Designing a minibinder against a phage tail assembly protein

Our target is a phage tail assembly protein from Enterobacterales.

Target sequence: MMSGNITCTGSLPVGILFDGKLHQDVELGLATVGDEIAVIEDGVSDAGVPIAVLARTLTKIGDIPAESITYQLLCDNLVSEDYAYLRTLRDEVKKKLKSMSSALPNTGTQSSGSDDTASQKSKSDAPAL

Starting binder: GPERLKALRKSLIAFFEEIMARSPRGSPYYRIAKRFLSYAEDMDDEDIEDLADISRAYYARRA

Modelled complex:
């Protein structure tokens, strides 16, 4: 189970309307500095960066096809209450990663708290946003 | 050790400050350096080498 797939699931309070259906079930992964670089290179304004990063880290919104989960979809359809919810879900993803890291029983091999991981990218090589 | 990582943090901060000083304020170079400067100021010592690697890769070829 490789997953650069530390994710959390949840349900949007309001939901996103797509193709005549309201979609509320979400799955959110962890954002990285690479996501920020990509959205800044795409020309997204400073105000839009958080939404563009969400579009890259939402792996599921109901039945919306993955290729349709875009920055523009969220700009047009994500209401502020749902955005606030996704921020709390992002915090849960960070907590989940941290608890998995501390639960690994291997040697805790670095004394400095480098994570005790097996060279996966589970340690955030960039600050979590 | 810890002294090496603190020295690396200082050098990264100076590097990002220099990029910001030389780059147009709306450019990706400036905007990314500004965010990386904030990260370099706030992140734990153990993450600093990863930031150094990412930033070096980004800035080496984007002149």
């Amino acid at each position: 189970m490789m997953s650069g797939n530390i994710t959390c699931t949840g349900s949007l309070p309001v939901g996103i309307l797509f193709d005549g259906k309201l979609h509320q079930d979400v799955e959110l992964g962890l954002a990285t500095v690479g996501d920020e670089i990509a959205v800044i290179e795409d020309g997204v304004s400073d105000a839009g960066v958080p939404i563009a990063v969400l579009a890259r880290t939402l792996t599921k919104i109901g039945d919306i096809p993955a290729e349709s989960i875009t920055y523009q979809l969220l700009c047009d359809n994500l209401v502020s209450e749902d955005y606030a919810y996704l921020r709390t879900l992002r915090d849960e993803v960070k907590k989940k990663l941290k608890s998995m890291s501390s639960a690994l029983p291997n040697t805790g091999t670095q004394s400095s708290g480098s994570d005790d991981t097996a060279s996966q990218k589970s340690k955030s090589d960039a600050p979590a946003l | 050790g810890p002294e090496r990582l603190k020295a690396l943090r200082k050098s990264l901060i100076a590097f990002f400050e220099e990029i910001m000083a030389r780059s147009p304020r709306g450019s990706p170079y400036y905007r990314i350096a500004k965010r990386f400067l904030s990260y370099a100021e706030d992140m734990d010592d153990e993450d600093i080498e990863d930031l150094a690697d990412i930033s070096r890769a980004y800035y080496a070829r984007r002149a």

Every structure and outcome here is computed, with each verdict resting on a predicted interface score rather than an experiment.

1. We begin with D47→Q in the binder's third helix, and the ranking is essentially unchanged. The substitution removes a negative charge, but neither version docks convincingly, so the starting binder remains our working design.

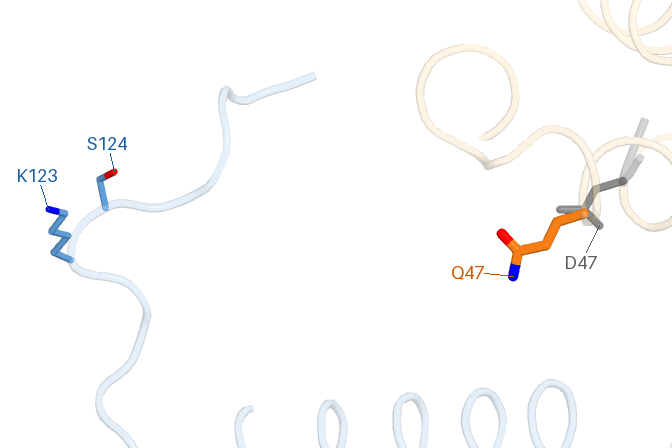
D47→Q with target K123 and S124, showing the old side chain in gray, the new in orange and target residues in blue. In every panel, a dashed line is a polar contact in that particular model; only those that persist from model to model count as bonds in the text.

2. Next comes F36→Y in helix 2, which ranks lower. The ring gains a hydroxyl, but with neither version reliably placed, no contacts explain the loss. We keep F36.

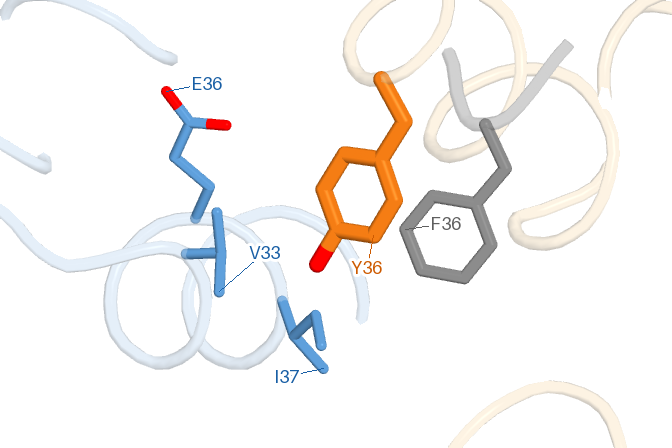
F36→Y with target V33, E36 and I37.

3. M43→L + D47→W underperforms in silico. A branched side chain in the loop and a large aromatic on helix 3 still yield no dependable binding mode, and we drop both.

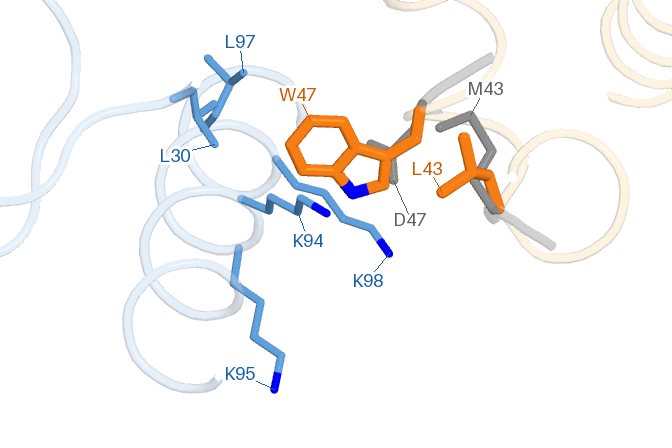
M43→L + D47→W with target L30, K94, K95, L97 and K98.

4. P28→L + R35→L + D50→A + R62→H is a predicted gain, and a defined interface appears. On helix 2, L28 rests against target I40 and E41, and L35 against target E36, I37 and I40. On helix 3, A50 has no stable partner and H62 only grazes target E41. The leucines plausibly suit the target's two hydrophobic isoleucines, though we cannot separate the four substitutions. All enter the working design.

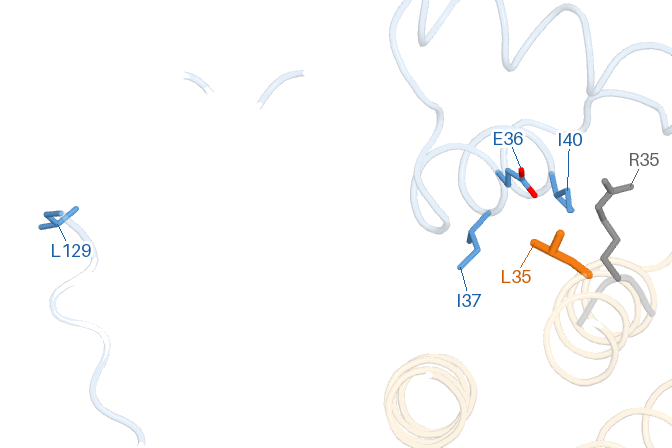
R35→L with target E36, I37, I40 and L129.

5. With L35→K + F36→Y, the design ranks far lower. L35 was covering target I37 and I40, with F36 also against I37, and now the docking is uncertain. A charge and a hydroxyl probably suit this nonpolar patch poorly, and neither is kept.

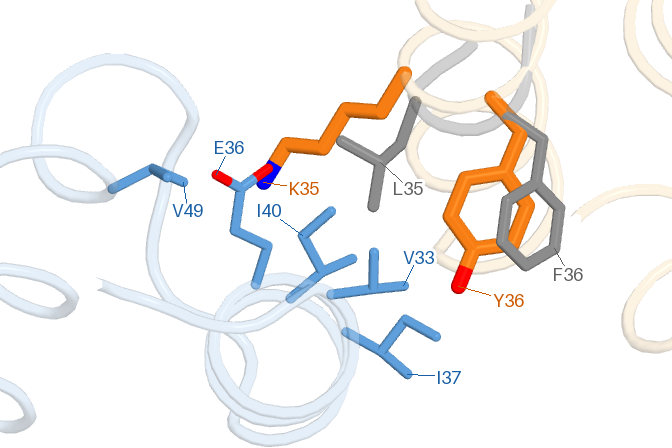
L35→K + F36→Y with target V33, E36, I37, I40 and V49.

6. Y29→L + Y39→H is far inferior by the score. Y29 had no lasting target contact, whereas Y39 lay against target V33 and hydrogen-bonded to E36. The variant has no reliable placement, and we discard it without knowing which substitution is responsible.

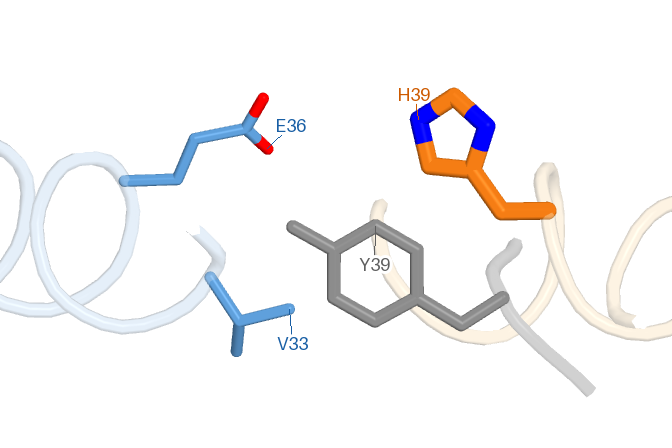
Y39→H with target V33 and E36.

7. R25→A + K34→R outperforms the working design in silico. The binder shifts, and R34 forms a salt bridge with target D46, where lysine had no regular partner. Arginine's broad guanidinium group may meet that carboxylate more easily. Loop position 25 holds no contact before or after, but could contribute indirectly. We carry both forward.

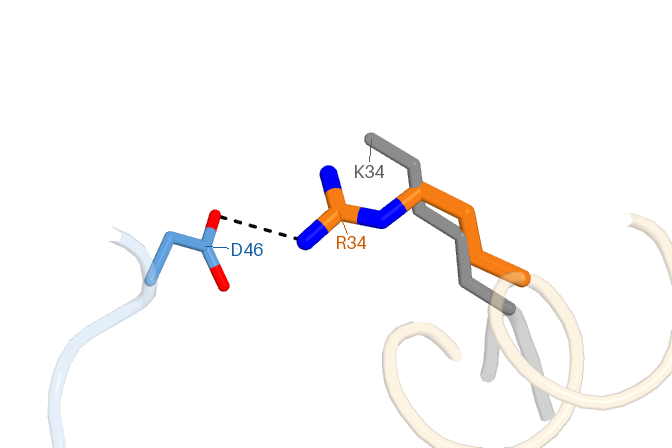
K34→R with target D46.

8. R31→L + I32→Y + R34→H + M43→F brings a large predicted loss. R31 had been lying against target I40, hydrogen-bonding to the backbone of target V44 and, like R34, pairing with target D46. I32 sat on target I37 and I40, while M43 merely brushed V33. Removing both arginines could explain why the docking dissolves, as could crowding by tyrosine. We keep none of the four.

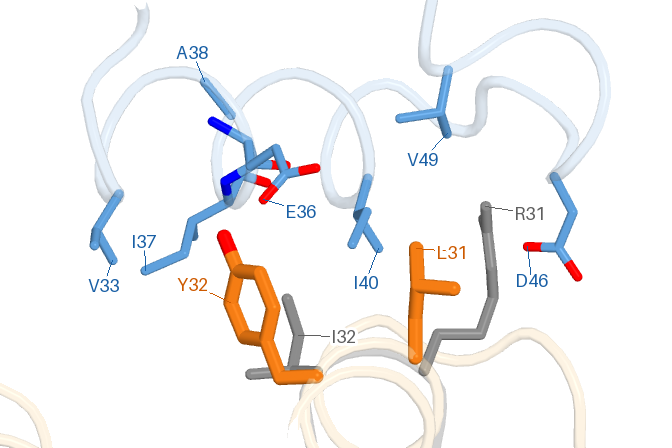
R31→L + I32→Y with target residues including I37, I40 and D46.

9. Now take F36→V + M43→Y, which ranks much lower and is set aside. The binder no longer settles in a clear position. Valine may be too short to reach target I37 as F36 did, or tyrosine may fit poorly where flexible M43 skimmed target V33.

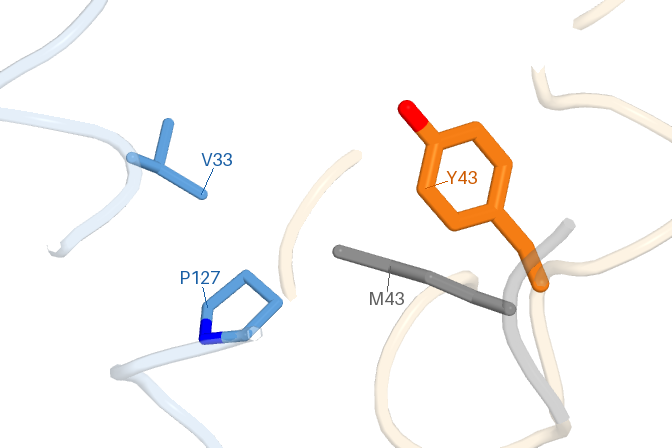
M43→Y with target V33 and P127.

10. Y39→H + D47→Q is superior by the score. H39 preserves tyrosine's contact with target V33 and hydrogen bond to E36, and adds target L129. Q47 meets target P127, where aspartate had no consistent partner. Elsewhere, F36 gains target V33 and L35 loses target I37. Both substitutions join the working design. Notice that we saw them in steps 1 and 6: their effects seem to depend on context, and the loss in step 6 may have come from Y29→L.

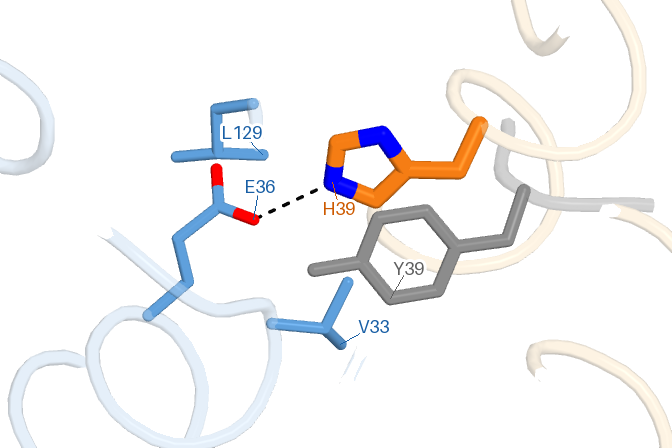
Y39→H with target V33, E36 and L129.

11. A50→L + H62→S underperforms heavily in silico. By now A50 sits against target P127, while H62 still only grazes target E41. The variant cannot be placed with confidence, perhaps because leucine needs more room than alanine, though serine may share the blame. A50 and H62 stay.

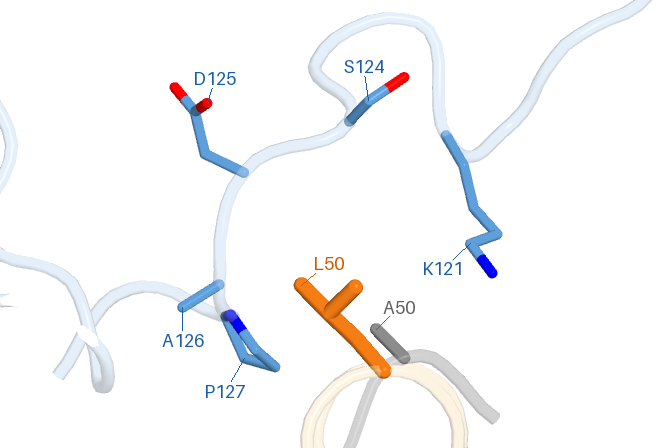
A50→L with target K121, S124, D125, A126 and P127.

12. For M43→Y + Y58→S, the predicted loss is large. M43 was resting on target P127, and Y58, from helix 3, covered target I37 while hydrogen-bonding to E41. Serine is probably too small for that double role, although this is also another poor result with an aromatic at 43. The docking becomes unclear, and we reject the pair.

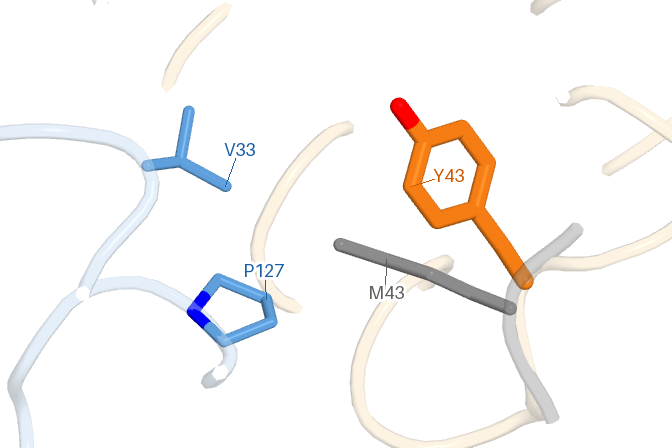
M43→Y with target V33 and P127.

13. F16→Y, alone in helix 1, ranks higher. Neither ring has a steady hold on the target, and both F36 and H39 lose contact with target V33. The contacts do not explain this gain, but Y16 goes forward.

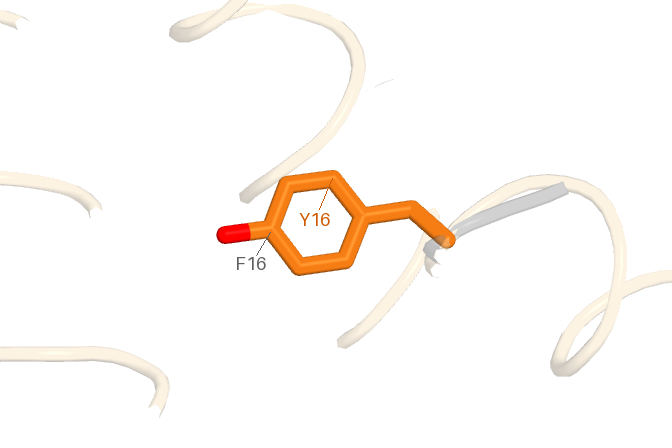
F16→Y, with no target residue close enough to draw.

14. L35→R + A50→D restores two starting residues and is far inferior by the score. L35 was lying on target E36 and I40, whereas A50 had no stable contact at this stage. As in step 5, a positive charge at 35 accompanies the loss of a defined complex, suggesting that this position needs to be nonpolar, though neither step isolates it. The working design stands.

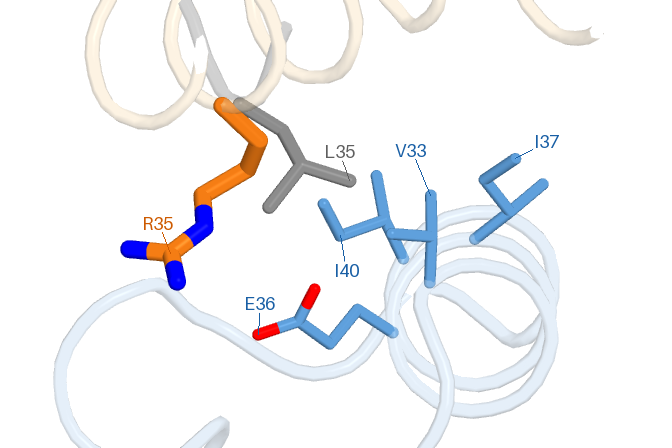
L35→R with target V33, E36, I37 and I40.

15. L28→R + R31→K + I32→S + R34→K ranks far lower, with no trustworthy docking. L28 and I32 both covered target I40, and their replacements are polar. The lysines keep the charge that paired with target D46, but may not reproduce arginine's hydrogen-bond geometry. Any of these could matter, and all are dropped.

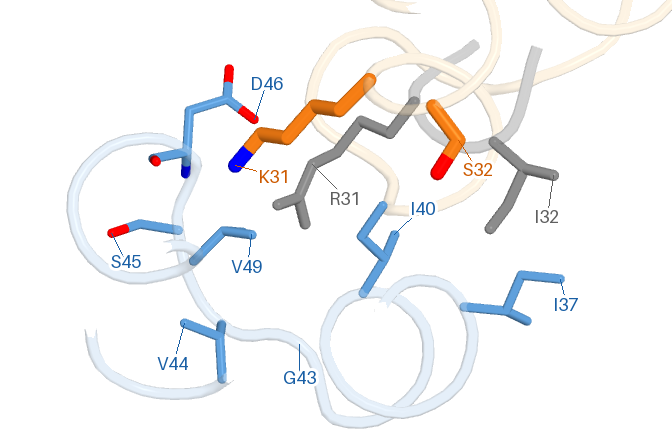
R31→K + I32→S with target residues including I37, I40, V44 and D46.

16. E49→P + Y59→F, both in helix 3, gives a predicted gain. Neither position engages the target consistently before or after, but F36 regains target V33. Proline restricts the backbone and might adjust how the helices sit, so an indirect effect is plausible. We adopt both.

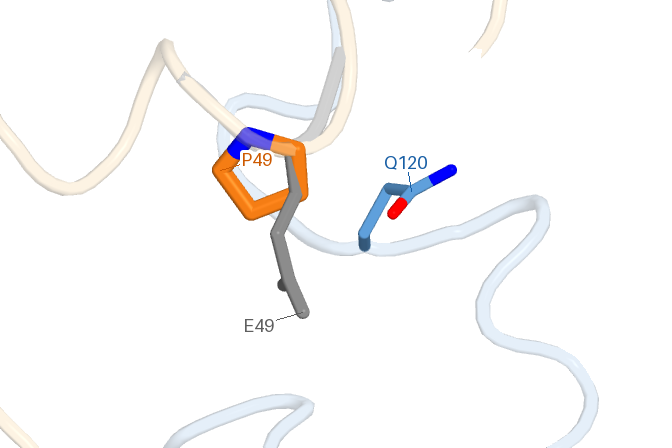
E49→P with target Q120.

17. P2→A + A14→P leaves the ranking about level. Proline usually disturbs a helix, but these helix 1 positions have no lasting target contact in either version. The working design is unchanged.

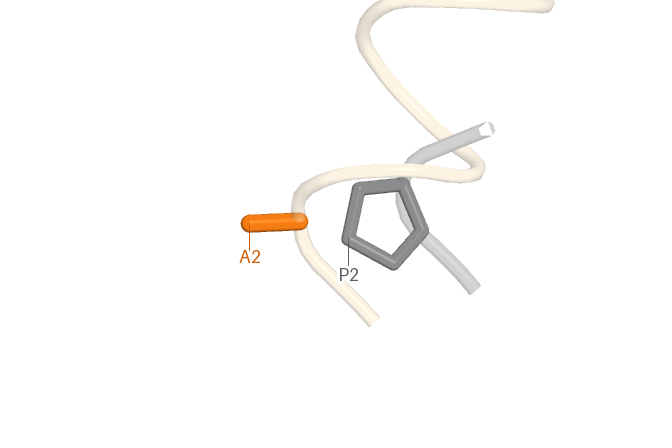
P2→A, with no target residue near enough to show.

The best design overall comes from step 16 and ranks far higher than the start, with a confidently predicted interface. It carries F16→Y + R25→A + P28→L + K34→R + R35→L + Y39→H + D47→Q + E49→P + D50→A + Y59→F + R62→H.

Final binder: GPERLKALRKSLIAFYEEIMARSPAGSLYYRIARLFLSHAEDMDDEQIPALADISRAYFARHA

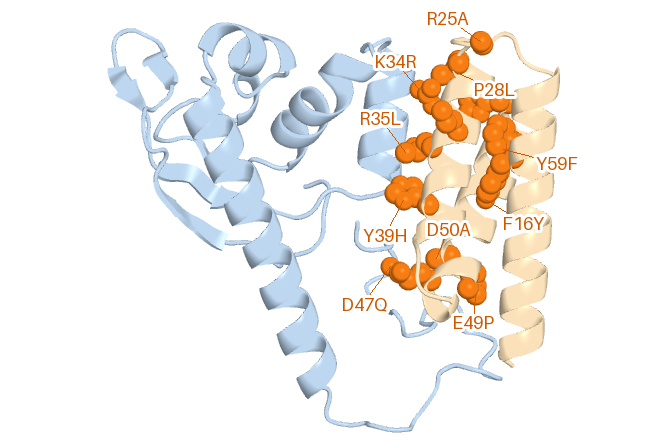
The final complex, with the target pale blue, the binder pale orange and side chains that differ from the start as orange spheres.

So what does this target want? The predictions favor a hydrophobic face on binder helix 2, where L28, I32, L35 and F36 together cover target V33, I37 and I40. Around it they favor polar partners: arginines at 31 and 34 for target D46, with R31 also reaching the backbone of target V44, and a hydrogen-bonding ring such as histidine at 39 for target E36. Beyond that helix, binder Y58 spans target I37 and E41, while binder M43 and I54 give target P127 a nonpolar surface.

The predictions disfavor variants that put charged or polar side chains on the hydrophobic face, replace the two arginines, shrink binder position 36 or 58, or place an aromatic at 43 or leucine at 50. Most of those substitutions came in groups, so the overall pattern is firmer than the verdict on any one of them.